# A Nanobody Interface on a DUF1828 Domain-Containing Protein

The target is a DUF1828 domain-containing protein from *Anaerobutyricum hallii*, and the binder is a nanobody. Residues are numbered sequentially along each chain.

Target sequence: MRLEGETVLFTDDGYTLNPLYMTGLQLAPAQKKALDSILRQYGVTLNGNALETKSSIETFAQRKHLFLQAIMRVDAFLSDVCLMT

Starting nanobody: QVQLQESGGGLEQAGDSLRLSCAASGLGFSRYDYGWFRQAPGKEREFVAYINGGGFFKYYTNSVKGRFTISRDNAKNTVYLQMNSLKPEDTAVYYCARLSSGRDGYNEKNYDYWGQGTQVTVSS

Structure prediction before any mutation:
């Protein structure tokens, strides 16, 4: 099917990770692994500094909630990173 | 009561960029979510992009992924749609709309206020 069950892309356009990039702070390898692990738990990918996930129209509500939870989890992770620096 | 006015449409060539603006009148702009929709001749109006009140949560129809960016400026009560790498398929009237509180933004029936639309035409 050409439409493949219509899909949308959820994104923050980099908003969540923006504080990290604004300060020029780089994640250590272990911190990158931790971030990747968080993102995988929520089915979220990283495109540059943007958090992204795809959803079908049928899964919209579930994917929206998971994506917003992922944003909150990444915010908590970044708070821990800032405290360690 | 809210009035929405789109501007910035025009005739562009494929590969060009164009930025649409949606000026919102009325109170409480920052509390509301907004969307862009488009309607090509002979087709149903379709969802393009959504932004929440805080500006940190957005979603796009897949066909505009990586090319269009929705943004907002709460100081100017304005929503934007930056359209890069335009294609002839993007030719449509583009509408700005305000989402009814607590509703999902991909369904046009969930929007309670609409602008008049601005024409975007992309030639090959």
């Amino acid at each position: 099917m050409r439409l493949e069950g219509e899909t949308v892309l959820f994104t923050d356009d980099g908003y969540t990770l923006n504080p990290l990039y604004m300060t020029g702070l780089q994640l250590a390898p272990a911190q990158k692994k931790a971030l990747d692990s968080i993102l995988r738990q929520y089915g979220v990918t990283l495109n540059g500094n943007a958090l992204e996930t795809k959803s079908s129209i049928e899964t919209f509500a579930q994917r929206k909630h998971l994506f917003l939870q992922a944003i909150m989890r990444v915010d908590a992770f970044l708070s821990d990173v800032c405290l360690m620096t | 009561q809210v009035q929405l006015q789109e501007s910035g449409g025009g005739l562009e060539q494929a590969g060009d960029s164009l930025r649409l603006s949606c000026a919102a009148s009325g109170l409480g702009f920052s509390r509301y979510d907004y969307g862009w929709f488009r309607q090509a001749p002979g087709k149903e109006r379709e969802f393009v992009a959504y932004i929440n009140g805080g500006g940190f949560f957005k979603y796009y129809t897949n066909s505009v992924k990586g090319r269009f960016t929705i943004s907002r400026d709460n100081a100017k009560n304005t929503v934007y749609l930056q359209m890069n790498s335009l294609k002839p398929e993007d030719t449509a009237v583009y509408y700005c709309a305000r989402l009814s509180s607590g509703r999902d933004g991909y369904n046009e029936k969930n929007y309670d206020y609409w602008g008049q639309g601005t024409q975007v035409t992309v030639s090959s």

Every structure and every effect on binding described here is computed, not measured in an experiment.

## CDR2 and CDR3 around F10, F60 and K64

The first variant carries F57M and Y59I in CDR2 and N107Y in CDR3. In the starting design, F57 packs against the target's F10, K64, F67 and L68, and Y59 against its F10 and F60, while N107 has no lasting contact. Together the mutations are predicted to be very helpful, and the variant becomes the parent. M57 keeps all the contacts of F57, I59 adds V8 to those of Y59, and Y107 only grazes I57. A likely reason is that flexible or branched hydrophobic side chains suit this greasy surface, though the three mutations are not separated.

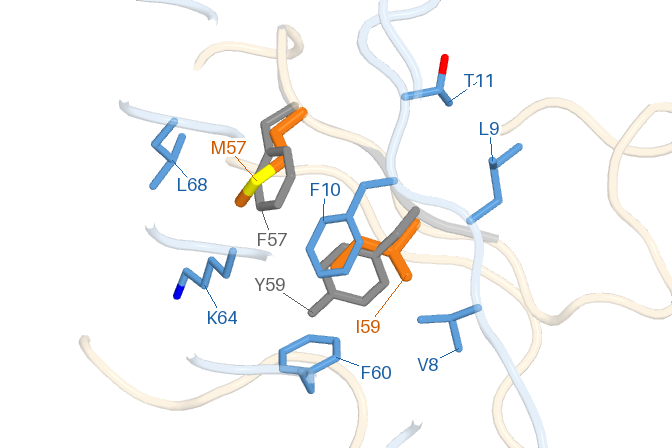
F57M and Y59I near target residues V8, F10, F60, K64 and L68, with the old side chains in gray, the new ones in orange and the target's residues in blue. Dashes in these pictures mark polar contacts in a single prediction; only those that persist from model to model count as bonds in the text.

The next variant combines D104G and Y107P, both in CDR3. In the parent, D104 packs against the target's F60 and forms a salt bridge with its K64, while Y107 makes only slight contact with I57. The pair is predicted to be very harmful, so the parent stays. G104 has no side chain to offer and lies only loosely near F60 and K64, and P107 touches nothing consistently. Loss of the negative charge facing K64 probably contributes, but the proline may also matter.

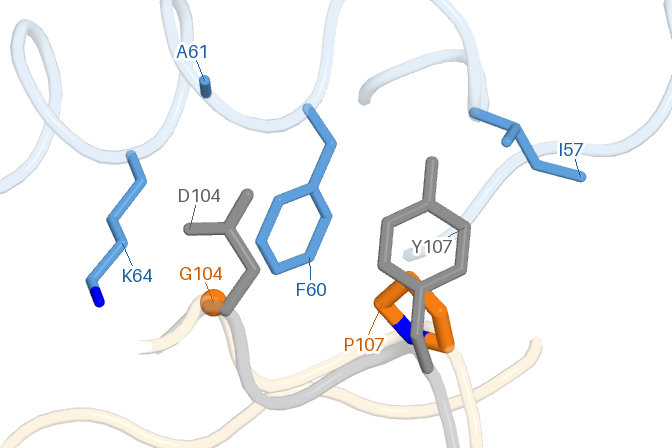
D104G and Y107P, shown with target residues I57, F60, A61 and K64.

## The CDR2 tip beside Y15

Here F56N is joined by M57L. The parent's F56 packs on Y15 and I71 of the target, and M57 lies against F10, K64, F67 and L68. The modelled interaction gets weaker, and the parent is kept. N56 still packs on Y15 but no longer on I71, whereas L57 retains every contact of M57. Asparagine is polar and gives less to a hydrophobic neighbor than phenylalanine does, which may explain the result, although a cost from leucine cannot be excluded.

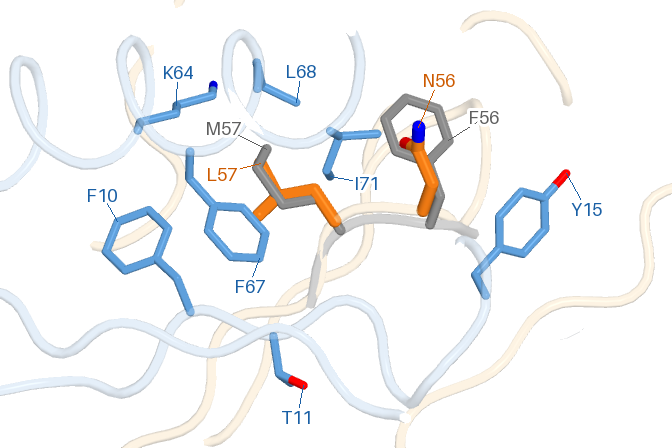
F56N and M57L beside target residues F10, Y15, K64, F67, L68 and I71.

A larger aromatic residue is tried at the same position, with F56W paired with D104M. As before, F56 sits on the target's Y15 and I71, and D104 combines packing on F60 with the salt bridge to K64. This variant is predicted to be harmful, and the parent remains in place. W56 reaches L68 as well as Y15 and I71, but the neighboring M57 no longer packs on L68. M104 still covers F60 without the salt bridge. The lost charge pairing is a plausible cause, though the tryptophan could share the blame.

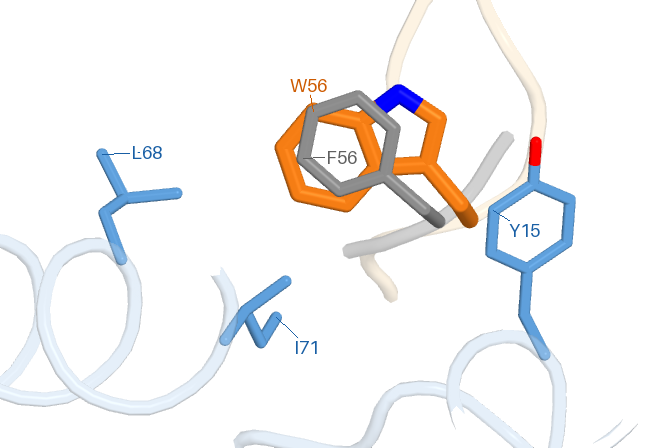
F56W at the CDR2 tip, with target residues Y15, L68 and I71.

## Two glycines, one in each loop

G55Q in CDR2 and G105Q in CDR3 are introduced together. G55 has no steady contact with the target, and G105 only skims F60. The modelled interaction gets stronger, and this variant becomes the new parent. Q105 now packs on F60 and hydrogen-bonds to K64, while Q55 comes lightly near D12 and Y15. Elsewhere, the binder's N62 gains packing on T7. A polar side chain able to engage the lysine is the more visible change, but the contribution of Q55 is not isolated.

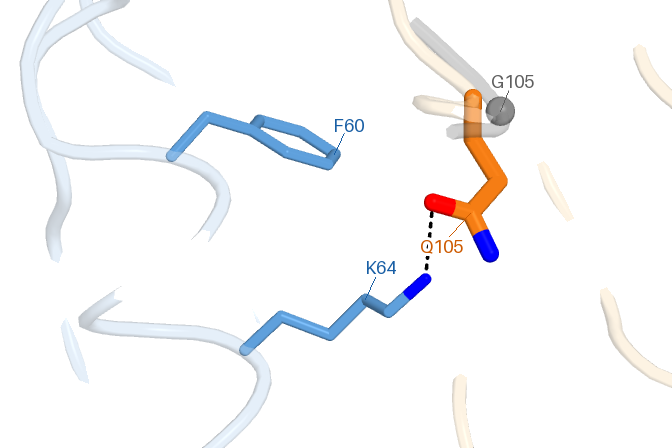
G105Q in CDR3, facing target residues F60 and K64.

## From the CDR2 tip to the strand

The next variant joins F56N to I59Y. In the current parent, F56 packs on the target's Y15 and L68, and I59 on its V8, F10 and F60. The combination is predicted to be very harmful and is not carried forward. The prediction does not settle on a reliable placement for the binder, so no new contacts can be read. Putting a polar residue in place of F56 may weaken the hydrophobic tip, but the effect of Y59 cannot be told apart.

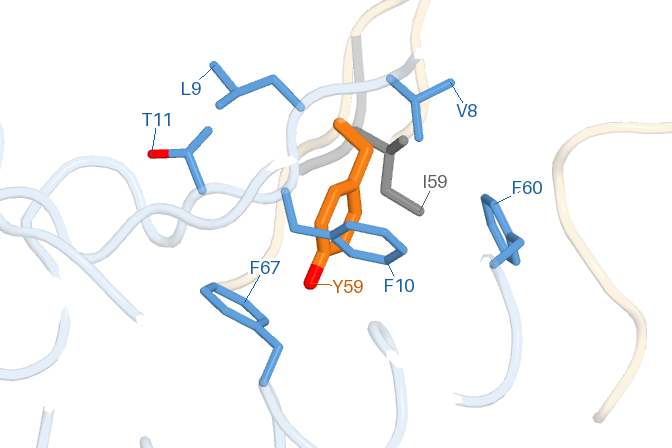
I59Y, laid onto the parent's pose, near target residues V8, F10, F60 and F67.

F56Y comes next, together with K58E. F56 has the same contacts as before. K58 pairs its backbone with that of T11 through a hydrogen bond, and its side chain packs on D13 and forms a salt bridge with it. This change, too, is predicted to be very harmful, leaving the parent as it was. Again the model gives no dependable arrangement. Y56 keeps an aromatic ring, so the more obvious problem is the negative E58 where a positive residue had faced D13, though this remains an inference.

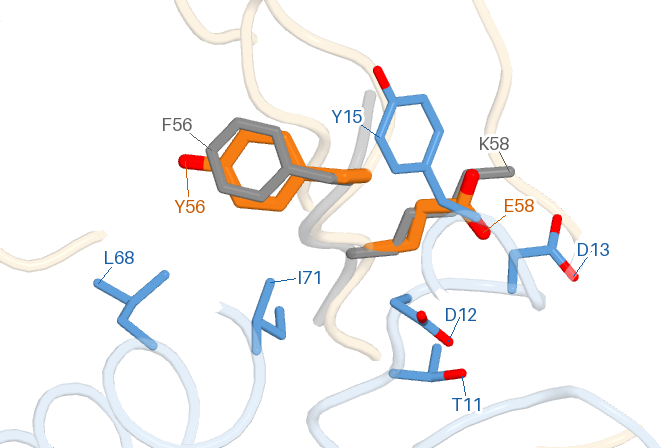
F56Y and K58E, laid onto the parent's pose, with target residues T11, D13, Y15 and L68.

In another variant, I59V trims a CDR2 side chain while Y106R alters CDR3. I59 still packs on V8, F10 and F60, and Y106 on V8, I57 and F60. The modelled interaction gets much weaker, so the parent does not change. V59 touches the same target residues as I59. R106 keeps F60 and hydrogen-bonds to the backbone of I57, but its packing on V8 and I57 is gone. Replacing an aromatic ring with a charged chain on this hydrophobic surface is the likelier cost.

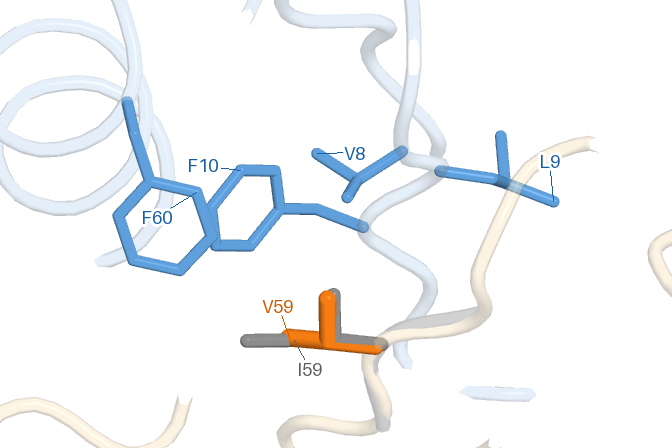
I59V, shown with target residues V8, F10 and F60.

## Charges facing D13 and K64

This variant combines K58E with R103Q and Q105D. K58 holds its backbone pairing with T11 and its salt bridge with D13, R103 lies loosely by K64, and Q105 packs on F60 and hydrogen-bonds to K64. The set is predicted to be very harmful and is set aside. The backbone pairing survives, but E58 now places like charge beside D13. D105 gains a salt bridge with K64, Q103 stays only loosely near that lysine, and D104 no longer packs on F60. Repulsion at D13 is a reasonable suspect, and the new salt bridge does not make up the overall loss.

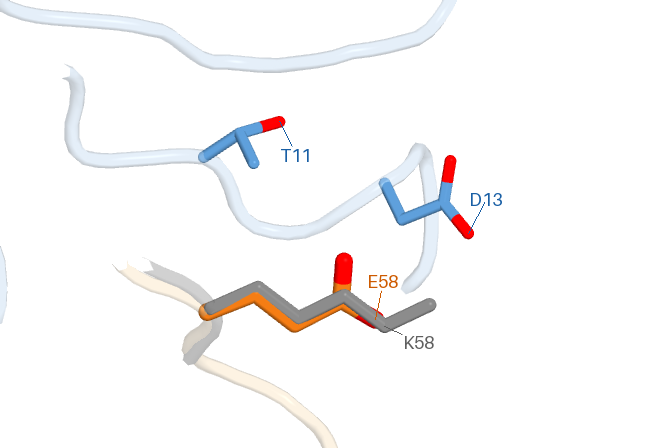
K58E beside target residues T11 and D13.

## The floor of CDR2

G54L and M57T are tested together. G54 is only lightly in touch with the target's Y15, while M57 covers F10, K64, F67 and L68. The outcome is predicted to be very harmful, and the parent stands. No trustworthy placement emerges from the model. Threonine is smaller and more polar than methionine, so it probably fills this hydrophobic site poorly, but the bulk added by L54 is an equally open question.

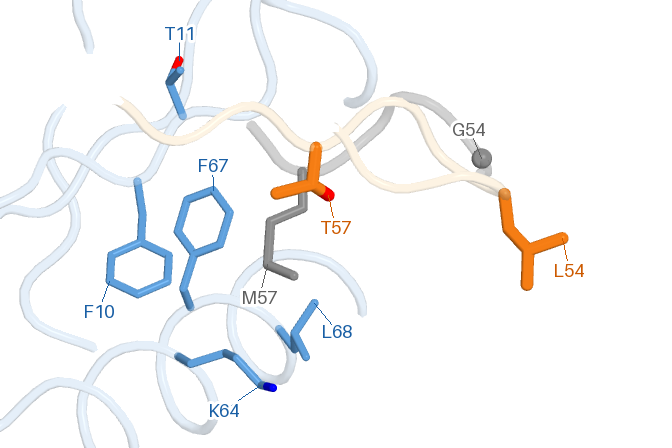
M57T and G54L, laid onto the parent's pose, near target residues F10, K64, F67 and L68.

## Position 58 beside D12 and D13

K58Y is now paired with Y107D. K58 contributes the backbone hydrogen bond to T11 and the salt bridge with D13, and Y107 merely brushes I57. The pair is predicted to be helpful, and it gives a new parent. Y58 keeps the backbone bond and packs on T11, D12 and D13, while D107 has no lasting contact. D104 loses its packing on F60, and Y106 its packing on V8. The broader contact of the tyrosine may outweigh the lost salt bridge, although D107 could also play a part.

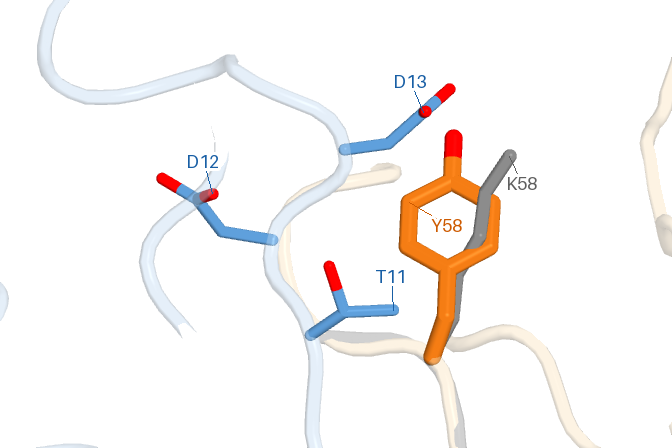
K58Y, shown with target residues T11, D12 and D13.

The following variant contains F56S and Y58V. F56 packs on Y15 and L68, while Y58 covers T11, D12 and D13 and keeps its backbone bond to T11. Predicted to be very harmful, the pair is not adopted. The model finds no convincing pose. Both replacements are smaller and lack an aromatic ring, so lost contact surface is a likely factor.

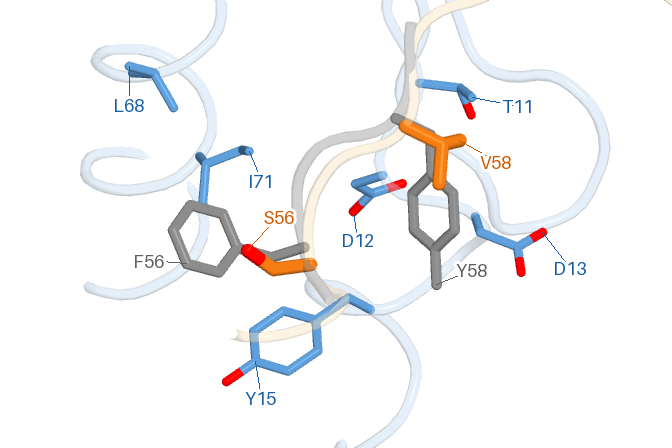
F56S and Y58V, laid onto the parent's pose, with target residues T11, D12, D13, Y15 and L68.

Y58F makes a subtler change and is accompanied by R103V in CDR3. Y58 has the contacts just described, and R103 sits loosely near K64. The modelled interaction gets much weaker, and the parent is retained. The binder's position is again unresolved. F58 retains the ring but lacks the polar hydroxyl, which may matter beside two aspartates. Loss of the arginine is an alternative that this variant cannot rule out.

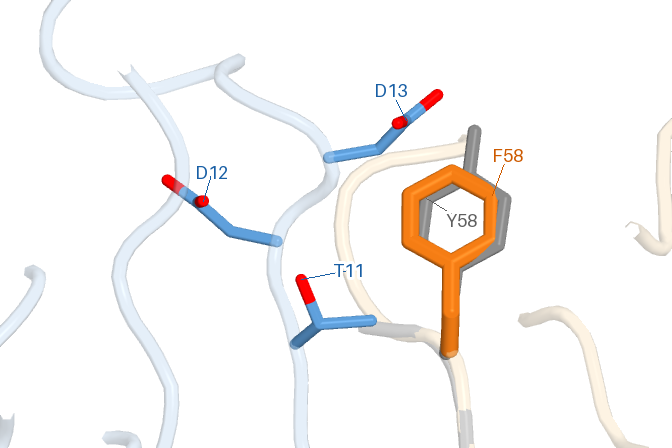
Y58F, laid onto the parent's pose, near target residues T11, D12 and D13.

Y58T and R103A alter the same two positions, starting from the same contacts. This variant is also predicted to be very harmful, and the parent is unchanged. Once more, no placement is clear enough to interpret. Threonine keeps a hydroxyl but loses the ring, so reduced contact is plausible. R103 is again replaced as well, which leaves the cause divided.

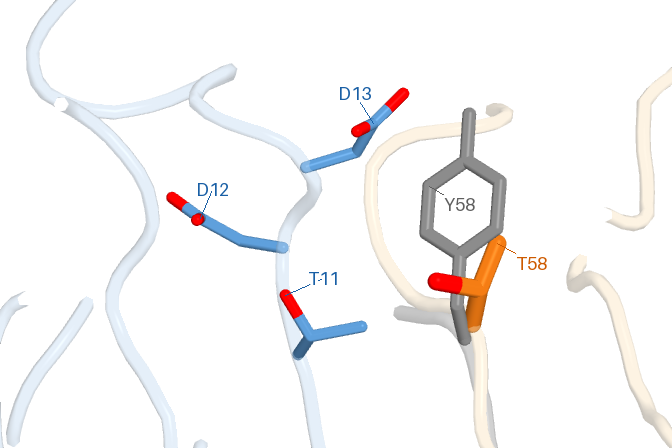
Y58T, laid onto the parent's pose, near target residues T11, D12 and D13.

Y58K and I59Y restore the starting design's residues at both positions. The parent's Y58 packs on T11, D12 and D13, and its I59 on V8, F10 and F60. The change is predicted to be very harmful, so neither mutation is kept. The model cannot place this binder with confidence, even though the same pair is accommodated in the starting design. Its effect therefore seems to depend on the surrounding residues, and the contacts do not show why.

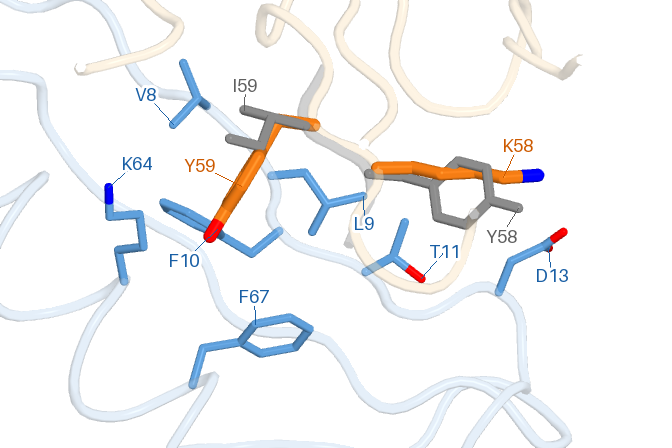
Y58K and I59Y, laid onto the parent's pose, with target residues V8, F10, T11 and D13.

## CDR3 against F60, with CDR2 alongside

M57L returns, this time with Y106G. M57 spans F10, K64, F67 and L68, and Y106 packs on I57 and F60. The modelled interaction gets weaker, and the parent holds. L57 keeps F67 and L68 but not F10 or K64, and G106 only lightly meets F60. Nearby, R103 gains a backbone hydrogen bond to K64, D104 packs on F60, and Q105 packs on K64. These gains do not compensate overall, perhaps because glycine removes the aromatic surface of Y106.

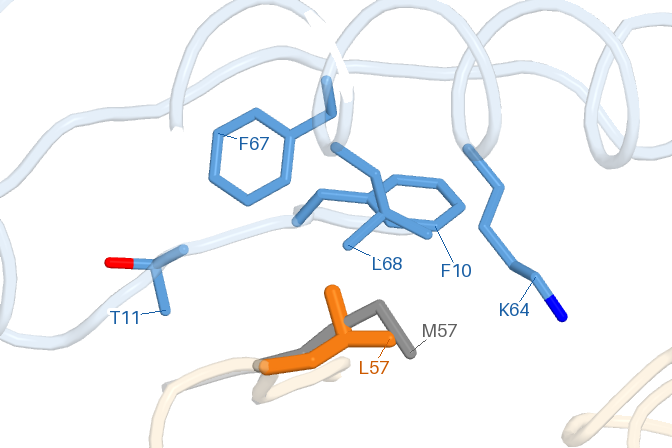
M57L in CDR2, near target residues F10, K64, F67 and L68.

Two large aromatics, Q105W and Y106W, are then placed side by side. Q105 packs on F60 and hydrogen-bonds to K64, and Y106 packs on I57 and F60. The pair is predicted to be very harmful, and the parent is kept. W105 packs on L3, V8 and F60, and the binder's F47 also gains L3. However, W106 keeps only F60, I59 loses its packing there, and both Q105's hydrogen bond and G102's backbone hydrogen bond to K64 disappear. Extra hydrophobic contact apparently does not repay the lost polar contacts.

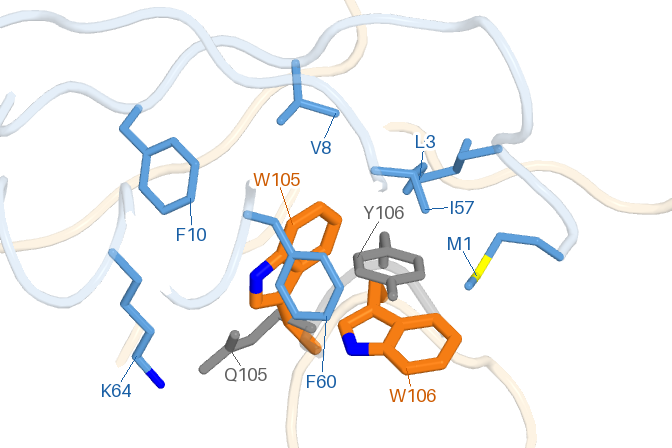
Q105W and Y106W, shown with target residues L3, V8, I57, F60 and K64.

## The final design

The best design is the parent that carries G55Q, F57M, K58Y, Y59I, G105Q and N107D relative to the start. Its interaction is predicted to be much stronger than that of the starting nanobody.

Final nanobody: QVQLQESGGGLEQAGDSLRLSCAASGLGFSRYDYGWFRQAPGKEREFVAYINGGQFMYIYTNSVKGRFTISRDNAKNTVYLQMNSLKPEDTAVYYCARLSSGRDQYDEKNYDYWGQGTQVTVSS

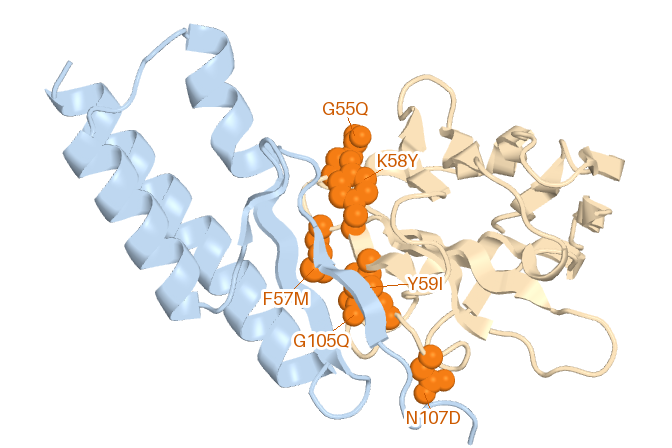
The whole final complex, with the target in pale blue, the binder in pale orange and the side chains that differ from the start as orange spheres.

## What this target wants from a binder

The predictions favor a hydrophobic CDR2 lying against F10, F60, F67 and L68 of the target. Position 57 suits methionine: leucine appears only in weaker variants, and threonine in a much weaker one, always with another mutation. Position 59 suits isoleucine. At position 56, phenylalanine is favored beside Y15 and L68, since every replacement tried belongs to a weaker variant, but none is tested alone.

At position 58, tyrosine is the best choice found beside T11, D12 and D13. Lysine also works in earlier parents, where it pairs with D13. A negative residue here is best avoided, as both variants with glutamate fare much worse. The backbone hydrogen bonds of Y58, Y60 and N62 to the target's T11, L9 and T7 run along its strand and are worth preserving.

In CDR3, the predictions favor a polar, uncharged glutamine at position 105, where it meets F60 and K64, and a tyrosine at 106 against I57 and F60. Glycine, arginine and tryptophan at 106 all occur in weaker variants. Keeping D104 and R103 is prudent, although the final model shows no steady contact for either, and their replacements are never tested alone. The broad lesson is to match hydrophobic surface with hydrophobic side chains, keep polar contact with K64, and keep negative charge away from D13.